# Talking a nanobody onto ribosomal protein S23, one mutation at a time

The target was 30S ribosomal protein S23 from Clostridia, possibly a single domain of it. The binder was a nanobody, a single antibody domain of 121 residues that reaches its target mainly through three loops, CDR1, CDR2 and CDR3. Every structure and every binding outcome here came from a computer model, and nothing was measured in a laboratory.

Target, S23: MYKNYSDLQVWQKAHELVKDIYAINFKFKYDEKYALHSQLRRAVISVPANIAEGVARQHNKEFVQFLFIAKGSLSETSYYLQFCYEQKYISKDDFEKLHDKCDHIDRMLGSLISKIKADF

Starting nanobody: QVQLQESGGGLVQAGGSLRLSCAASGRIDRILAMGWYRQAPGKERELVATIILLGTKIYADSVRGRFTIARDNAKNTVYLQMNSLNPEDTAVYYCNAEIMDRRTGPVYEYWGQGTQVTVSS

Predicted structure:
């Protein structure tokens, strides 16, 4: 039962990103208000959730599989953030901070995947 | 396949308190986030409070210090204690949950039907 995902730096950064996005007050147009915000929340919370699930798995191949799912969810998050910025739903400052966090987490996920695959 | 049922809304005088509850039922694998949003007439739906992974609580600035969110994991239920209510808190309050299918990783979002809170001056 014990899985130490909260000790992983990549998980900690992903968890912080979730908190940031859940707290942000997006300026959505009425017709996009719930769908886009909902998709952004779903995508970003999937990142630390899939990292945590991967850590819980018995085999390193499964771990890598869930890390790739997390990486995909992070790409989805980055896309929604860029769309929000282009539509002026979030400020330039908020976008740059959040997008930089996405880039950092993505690099950390890539590094972790590479380390695990070296043991195959 | 998941249903969220809110209760506890109603009419209250300014300065009063209400406690909302939301119970999740159905095929629940893992709740990643569960909490409350609200929508006043003519306004956008906004976060009130939610509990995410590791029990982290997130509050909107407008309710911090007045509202408290709590979760009963055994009952898949969240509670929102609303104290020091003012007329600006009048809204429909919606329960929201993000639930993971741990088998393959998908996360799905669910909404309740909403419960009316009315704060009279």
């Amino acid at each position: 039962m014990y899985k130490n995902y909260s000790d992983l730096q990549v998980w900690q950064k992903a968890h912080e990103l979730v908190k940031d996005i859940y707290a942000i007050n997006f300026k959505f147009k009425y017709d996009e208000k719930y769908a886009l915000h909902s998709q952004l929340r779903r995508a970003v919370i999937s990142v630390p959730a899939n990292i945590a699930e991967g850590v819980a798995r018995q085999h390193n191949k499964e771990f890598v599989q869930f890390l790739f799912i997390a990486k995909g969810s992070l790409s989805e998050t980055s896309y929604y953030l860029q769309f929000c910025y282009e539509q002026k739903y979030i400020s330039k400052d908020d976008f740059e901070k959040l997008h930089d966090k996405c880039d950092h987490i993505d690099r950390m996920l890539g590094s972790l995947i590479s380390k695990i695959k070296a043991d195959f | 396949q998941v249903q969220l049922q809110e209760s506890g809304g109603g009419l209250v005088q300014a300065g009063g308190s209400l406690r909302l509850s939301c119970a999740a039922s159905g095929r629940i694998d893992r709740i990643l986030a569960m909490g409350w949003y609200r929508q006043a007439p003519g306004k956008e739906r906004e976060l009130v409070a939610t509990i995410i992974l590791l029990g982290t609580k997130i509050y909107a600035d407008s309710v911090r210090g007045r509202f408290t969110i709590a979760r009963d994991n055994a009952k898949n239920t969240v509670y929102l204690q609303m104290n020091s209510l003012n007329p600006e808190d009048t809204a429909v309050y919606y329960c929201n949950a993000e639930i993971m299918d741990r088998r393959t990783g998908p996360v799905y979002e669910y909404w309740g039907q909403g419960t009316q809170v009315t704060v009279s001056s």

Residues were numbered sequentially along each chain, not by an antibody scheme.

## The site

The target's surface was mostly helical, and it was mixed. There were greasy and aromatic residues, such as Y5, W11, Y22, I45 and A49. Among them sat charged ones: K19, R41, R42 and E53.

The starting nanobody met this surface with all three loops. In CDR1, L32 packed against I45 and A49. In CDR2, I52 and I58 covered Y22, L54 lay against Y5 and W11, and T56 hydrogen-bonded to H15. In CDR3, E98 and E109 both formed salt bridges with R41, while R102 paired with E53. From there, mutations were tried on whichever design was the baseline at the time.

## L54->I with T56->H

The first design carried L54->I and T56->H, both in CDR2, and the variant was predicted to lose a great deal of affinity. In the baseline, L54 packed on the target's Y5 and W11, while T56 hydrogen-bonded to H15 and packed on K19. The model could not place the new pair reliably, so there were no new contacts to read, and the two mutations could not be told apart. The starting design remained the baseline.

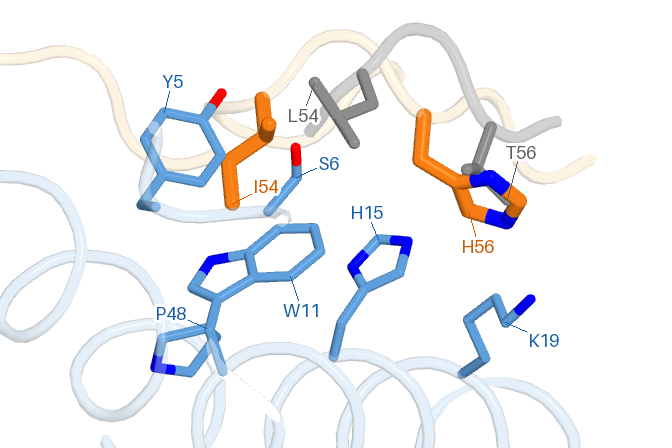
Close-up of L54->I and T56->H, with the old side chains in gray, the new ones in orange and target residues Y5, S6, W11, H15, K19 and P48 in blue. Throughout, dashed lines are the polar contacts of just the one model drawn; the discussion ignores those that don't recur across predictions.

## T50->L with T104->V

Next came T50->L in CDR2 and T104->V in CDR3. Re: this pair on the binder, the model expected far looser binding. T50 had packed on the target's Y22, and T104 had only grazed F66 and I69. Again the pose was too uncertain to show what replaced those contacts, so the cause stayed open. The baseline did not change.

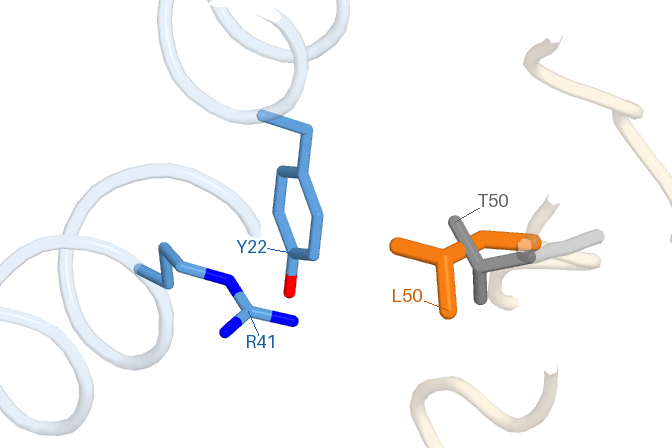
Close-up of T50->L, with target residues Y22 and R41.

## I58->D with R102->Y

I58->D in CDR2 and R102->Y in CDR3 together made a likely much poorer binder than the baseline. I58 had packed on the target's K19 and Y22. R102 had held a salt bridge to E53, and its backbone had hydrogen-bonded to R57. No trustworthy pose came back, but tyrosine carries no positive charge to pair with E53, which may have been part of the cost. The baseline stood.

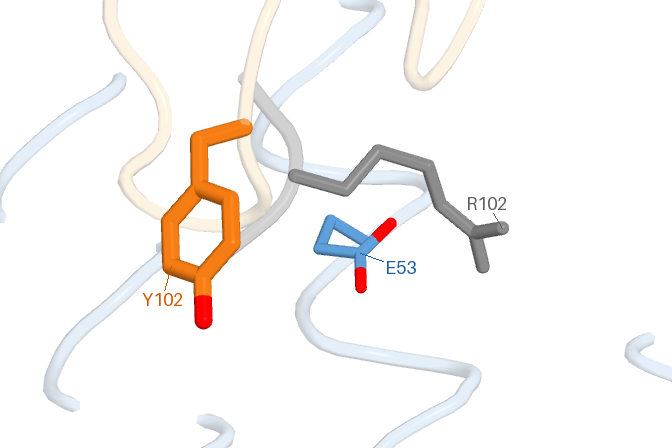
Close-up of R102->Y, laid onto the earlier design's pose, with target residue E53.

## L54->G

This design made one mutation alone, L54->G in CDR2, and it was predicted to bind the target more avidly than the baseline. That was a surprise on paper, because L54 had packed on Y5 and W11, and the glycine barely brushed Y5. Nearby, I52 picked up I45, while A33 and I52 let go of Y22 and L53 let go of P48. The contact list did not explain the gain. Perhaps a bulky side chain was simply not needed here. L54->G was carried forward.

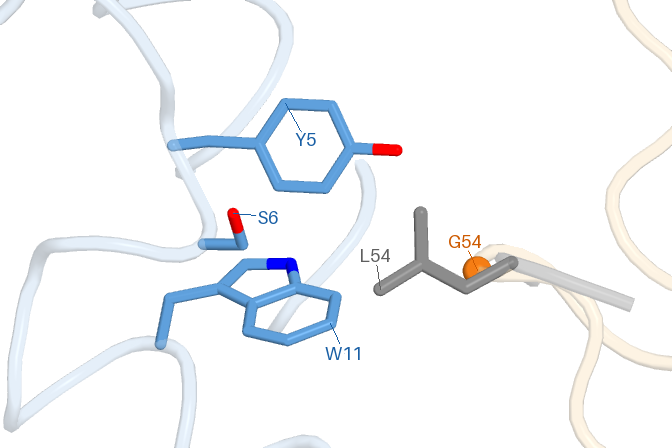
Close-up of L54->G, with target residues Y5, S6 and W11.

## L32->V with G55->D

With L32->V in CDR1 and G55->D in CDR2 introduced, the modelled complex was tighter than the baseline. Valine is a smaller greasy side chain than leucine, yet it kept the same partners, I45 and A49. Residue 55 had no steady contact with the target before or after. The contacts therefore gave no clear reason, and credit could not be divided. Both mutations joined the baseline.

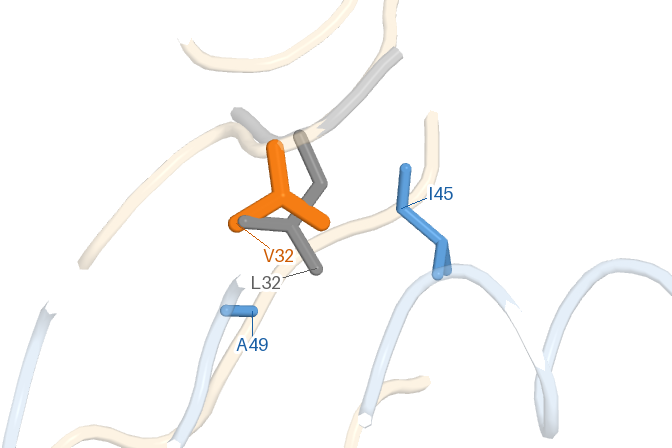
Close-up of L32->V, with target residues I45 and A49.

## T56->I with R103->E

T56->I in CDR2 came with R103->E in CDR3, and this variant was predicted to lose a great deal of affinity. Isoleucine still packed on the target's H15 and K19, but its side chain cannot hydrogen-bond, so T56's bond to H15 was gone. That loss was a plausible part of the problem. E103, like R103, only grazed R57 and F66, and L53 lost its packing on A49. The baseline was kept.

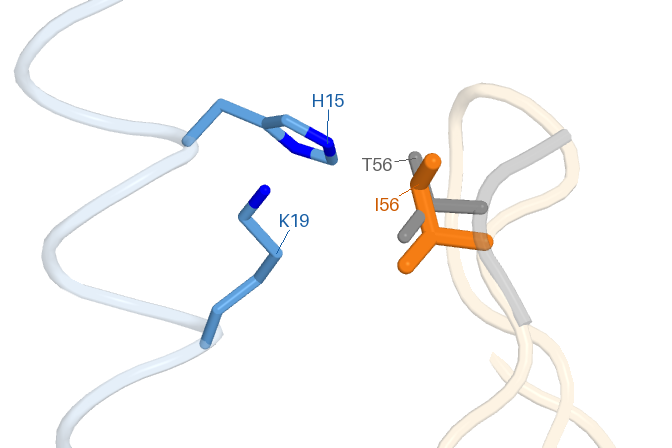
Close-up of T56->I, with target residues H15 and K19.

## L53->F with E109->R

Re: L53->F in CDR2 plus E109->R in CDR3, the prediction was looser binding than the baseline's. The phenylalanine actually touched more of the target, adding W11 and P48 to the Y5 and A49 that L53 had covered. At position 109, the salt bridge to R41 disappeared, and the new arginine packed on S38 and R42. Putting positive charge beside a positively charged patch probably hurt, though the phenylalanine was not tested apart from it. The baseline stayed put.

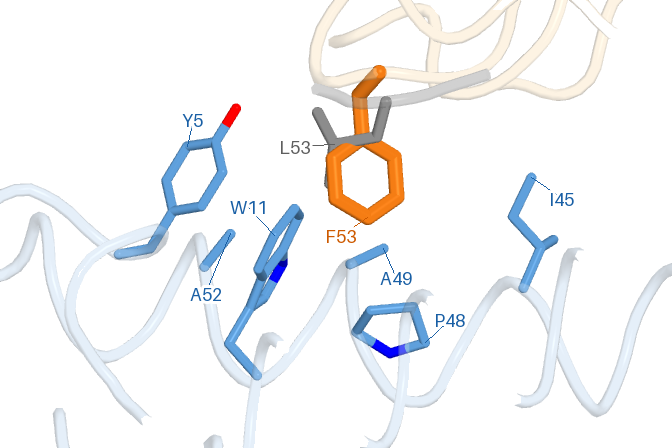
Close-up of L53->F, with target residues Y5, W11, I45, P48, A49 and A52.

## T50->V with I52->T

T50->V and I52->T, both in CDR2, gave a likely poorer binder than the baseline. V50 still packed on the target's Y22, just as T50 had. I52, however, had packed on H15, V18 and I45, and its replacement barely reached H15 and I45. Threonine is smaller and more polar than isoleucine, so it likely filled this greasy spot less well. Neither mutation was kept.

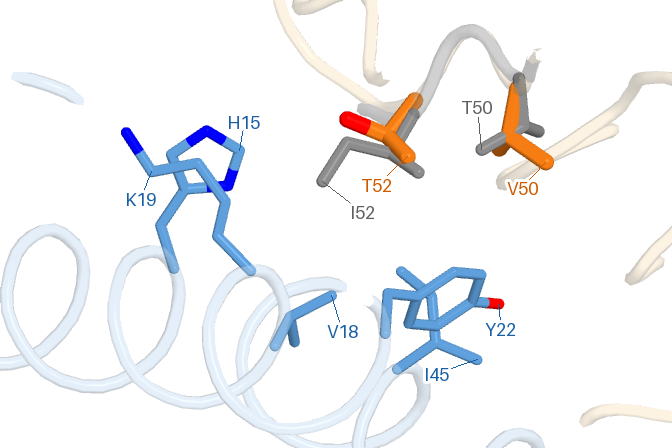
Close-up of I52->T and T50->V, with target residues H15, V18, K19, Y22 and I45.

## T56->D with R102->H

The binder with T56->D in CDR2 and R102->H in CDR3 was expected to bind the target less avidly than the baseline. The aspartate looked good on its own terms: it kept the hydrogen bond to H15 and gained a salt bridge with K19. The histidine kept only the backbone hydrogen bond to R57 and lost the salt bridge to E53. That lost charge pair may have outweighed the gain at 56. The baseline was unchanged.

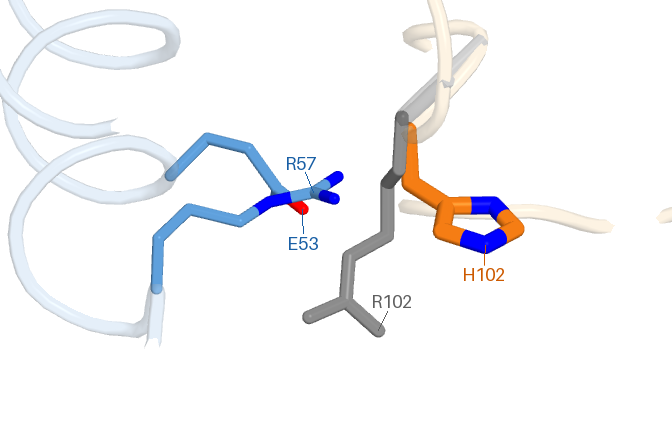
Close-up of R102->H, with target residues E53 and R57.

## E98->I with P106->R

With two CDR3 mutations introduced, E98->I and P106->R, the complex was predicted to be tighter than the baseline. E98 had formed a salt bridge with the target's R41 and packed on I45. The isoleucine gave up the charge pair but still covered I45, where a greasy side chain plausibly suits a greasy neighbor. Residue 106 had no steady contact either way, so its share was unknown. Both mutations were carried forward.

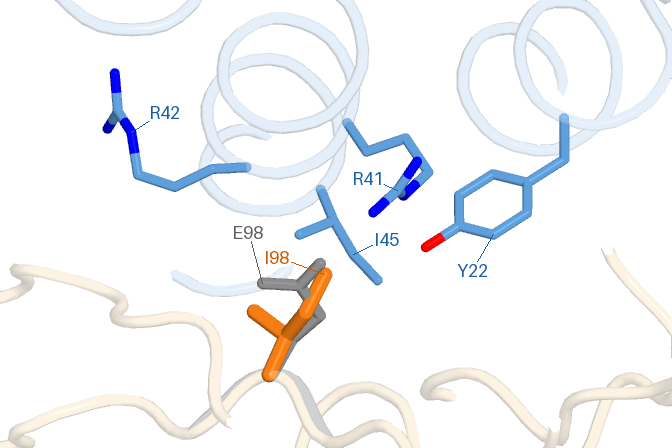
Close-up of E98->I, with target residues Y22, R41, R42 and I45.

## L53->I with I58->G

L53->I and I58->G, both in CDR2, were predicted to cost the binder affinity. L53 had packed on the target's Y5 and A49, and its backbone had hydrogen-bonded to H15; I53 packed on Y2 instead. I58 had covered Y22, while G58 barely touched F26. Glycine has no side chain with which to cover an aromatic ring, which may account for some of the loss. In the framework, R45 also lost Y34, and E44 ended up near the like-charged D31. The baseline held.

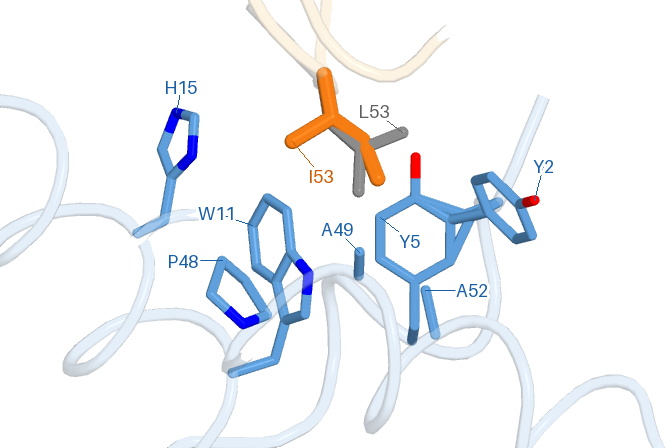
Close-up of L53->I, with target residues Y2, Y5, W11, H15, P48, A49 and A52.

## R103->K with T104->S

Re: R103->K and T104->S in CDR3, the model expected binding much like the baseline's. Both swaps were chemically mild: lysine kept arginine's positive charge, and serine kept threonine's hydroxyl. The contacts were just as light as before, with K103 grazing the target's R57 and F66 and S104 grazing I69. Without an improvement, the baseline stayed as it was.

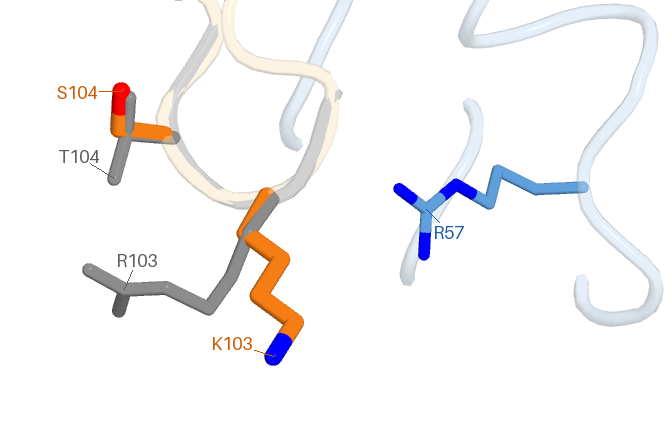
Close-up of R103->K and T104->S, with target residue R57.

## G54->D with V107->Y

G54->D in CDR2 and V107->Y in CDR3 made a likely poorer binder than the baseline. Locally, both gained contacts. D54 packed on the target's Y5 and W11, while Y107 kept R42 and S46 and added A49 and N50, with a hydrogen bond to N50. Elsewhere, L53 lost Y5, M100 lost A49, and R102 lost its packing on E53 and sat near the like-charged R57. Those losses may have outweighed the local gains. The baseline remained.

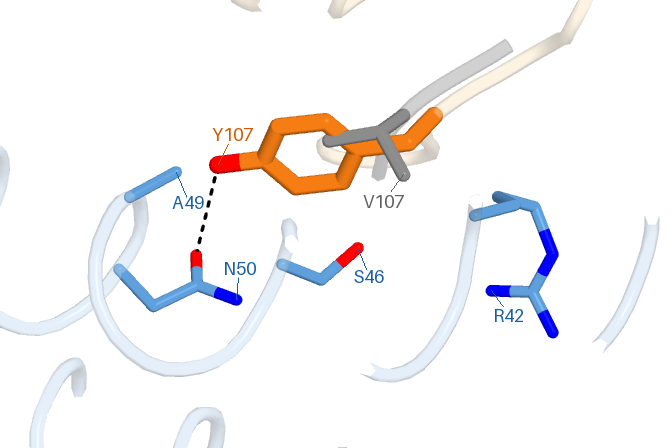
Close-up of V107->Y, with target residues R42, S46, A49 and N50.

## R102->N with G105->Q

The binder with R102->N and G105->Q, both in CDR3, was expected to bind less avidly than the baseline. R102's salt bridge to E53 and backbone hydrogen bond to R57 were both lost, and the uncharged asparagine barely touched E53. G105's backbone hydrogen bond to N50 went too, although Q105 packed on F66 and I69. Losing the charge pair was a likely contributor. The baseline was retained.

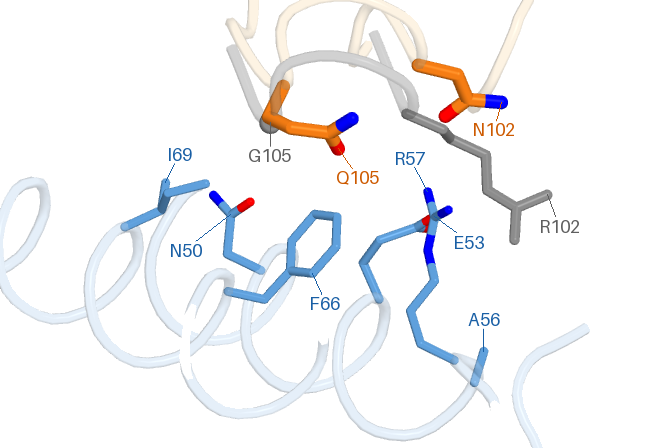
Close-up of G105->Q and R102->N, with target residues N50, E53, A56, R57, F66 and I69.

## D55->G with D101->N

D55->G in CDR2 reversed an earlier mutation, and D101->N in CDR3 came with it. With both introduced, the complex was predicted to be no different in strength. Neither position had a steady contact with the target before or after, which fits a small effect. M100 gained packing on F66, with no visible benefit. The baseline kept D55 and D101.

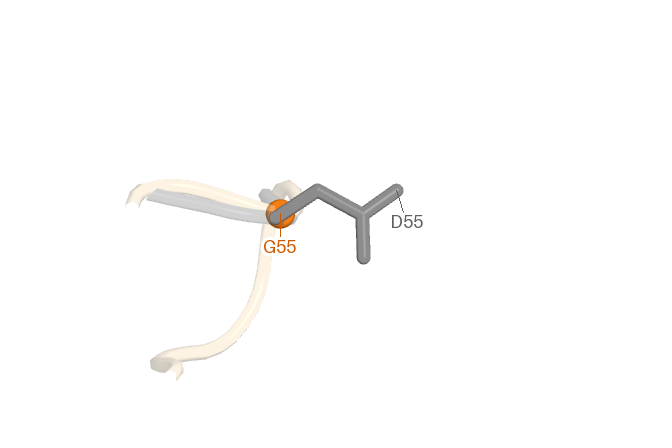
Close-up of D55->G, where no target residue is close enough to be drawn.

## G54->M with T56->L

G54->M and T56->L, both in CDR2, were predicted to lose the binder affinity. M54 reached over to pack on the target's Y2. L56 still packed on H15 and K19, but a leucine side chain cannot make T56's hydrogen bond to H15, and that likely counted against it. I52 traded H15 for Y22, and L53 lost Y5. The baseline was not replaced.

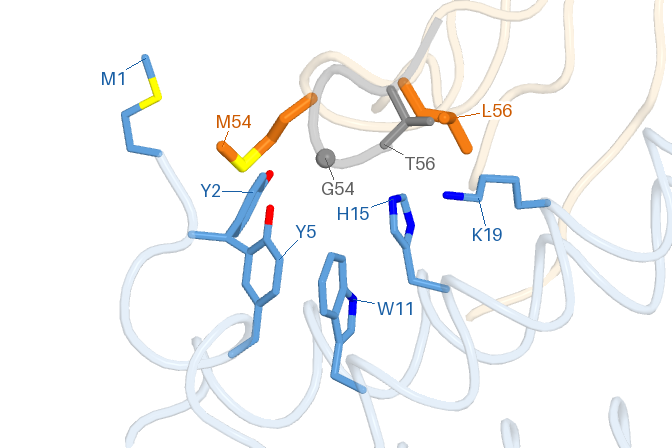
Close-up of T56->L and G54->M, with target residues M1, Y2, Y5, W11, H15 and K19.

## V32->Y with V107->G

Re: V32->Y in CDR1 and V107->G in CDR3, the prediction was much looser binding than the baseline's. Y32 still packed on the target's I45 and A49. V107 had packed on R42 and S46, which G107 barely touched, plausibly because it had no side chain to offer. R106 now sat near the like-charged R42, L53 lost Y5, and M100 lost A49. The baseline came through intact.

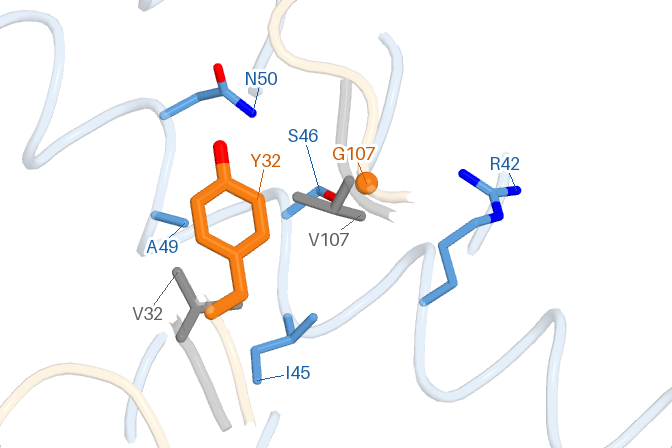
Close-up of V32->Y and V107->G, with target residues R42, I45, S46, A49 and N50.

## The design that remained

The best design carried five mutations from the start: L32->V, L54->G, G55->D, E98->I and P106->R. It was predicted to bind far better than the starting nanobody, and the model was confident of its interface.

Final nanobody: QVQLQESGGGLVQAGGSLRLSCAASGRIDRIVAMGWYRQAPGKERELVATIILGDTKIYADSVRGRFTIARDNAKNTVYLQMNSLNPEDTAVYYCNAIIMDRRTGRVYEYWGQGTQVTVSS

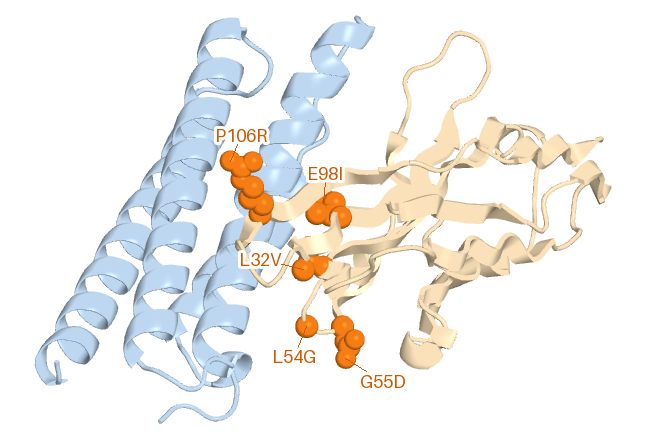
The whole final complex, with the target in pale blue, the binder in pale orange and the side chains that differ from the start as orange spheres.

## What this target wants from a binder

The predictions favored a greasy center with polar and charged anchors around it. For the center, they favored compact greasy side chains: V32 and I98 against the target's I45, I52 against H15, V18 and I45, and I58 against Y22. Swapping I52 for threonine, or I58 for aspartate or glycine, always went with a poorer prediction. L53 and V107 also did best left alone. Extra contacts from a larger aromatic did not rescue either one.

Among the anchors, R102 stood out. Tyrosine, histidine and asparagine all came with losses, which fits a need for positive charge facing E53. E109 suited the positive patch at R41, and the one test of an arginine there fared worse. T56 was best kept for its hydrogen bond to H15, since no replacement helped, even an aspartate that preserved the bond. T50, facing Y22, also resisted change, for reasons the contacts did not show.

Position 54 was the clearest lesson, because L54->G was the only mutation tested alone. The predictions favored glycine there, and isoleucine, aspartate and methionine all appeared in poorer designs. Nearly everything else was tested in pairs, so those lessons are leads, not proofs. At the rim, positions 55, 101, 103 and 104 tolerated mild changes and offered little to gain.

For a next design, the predictions favor keeping the greasy center compact, keeping charges opposite their partners, and not assuming that more contact means tighter binding.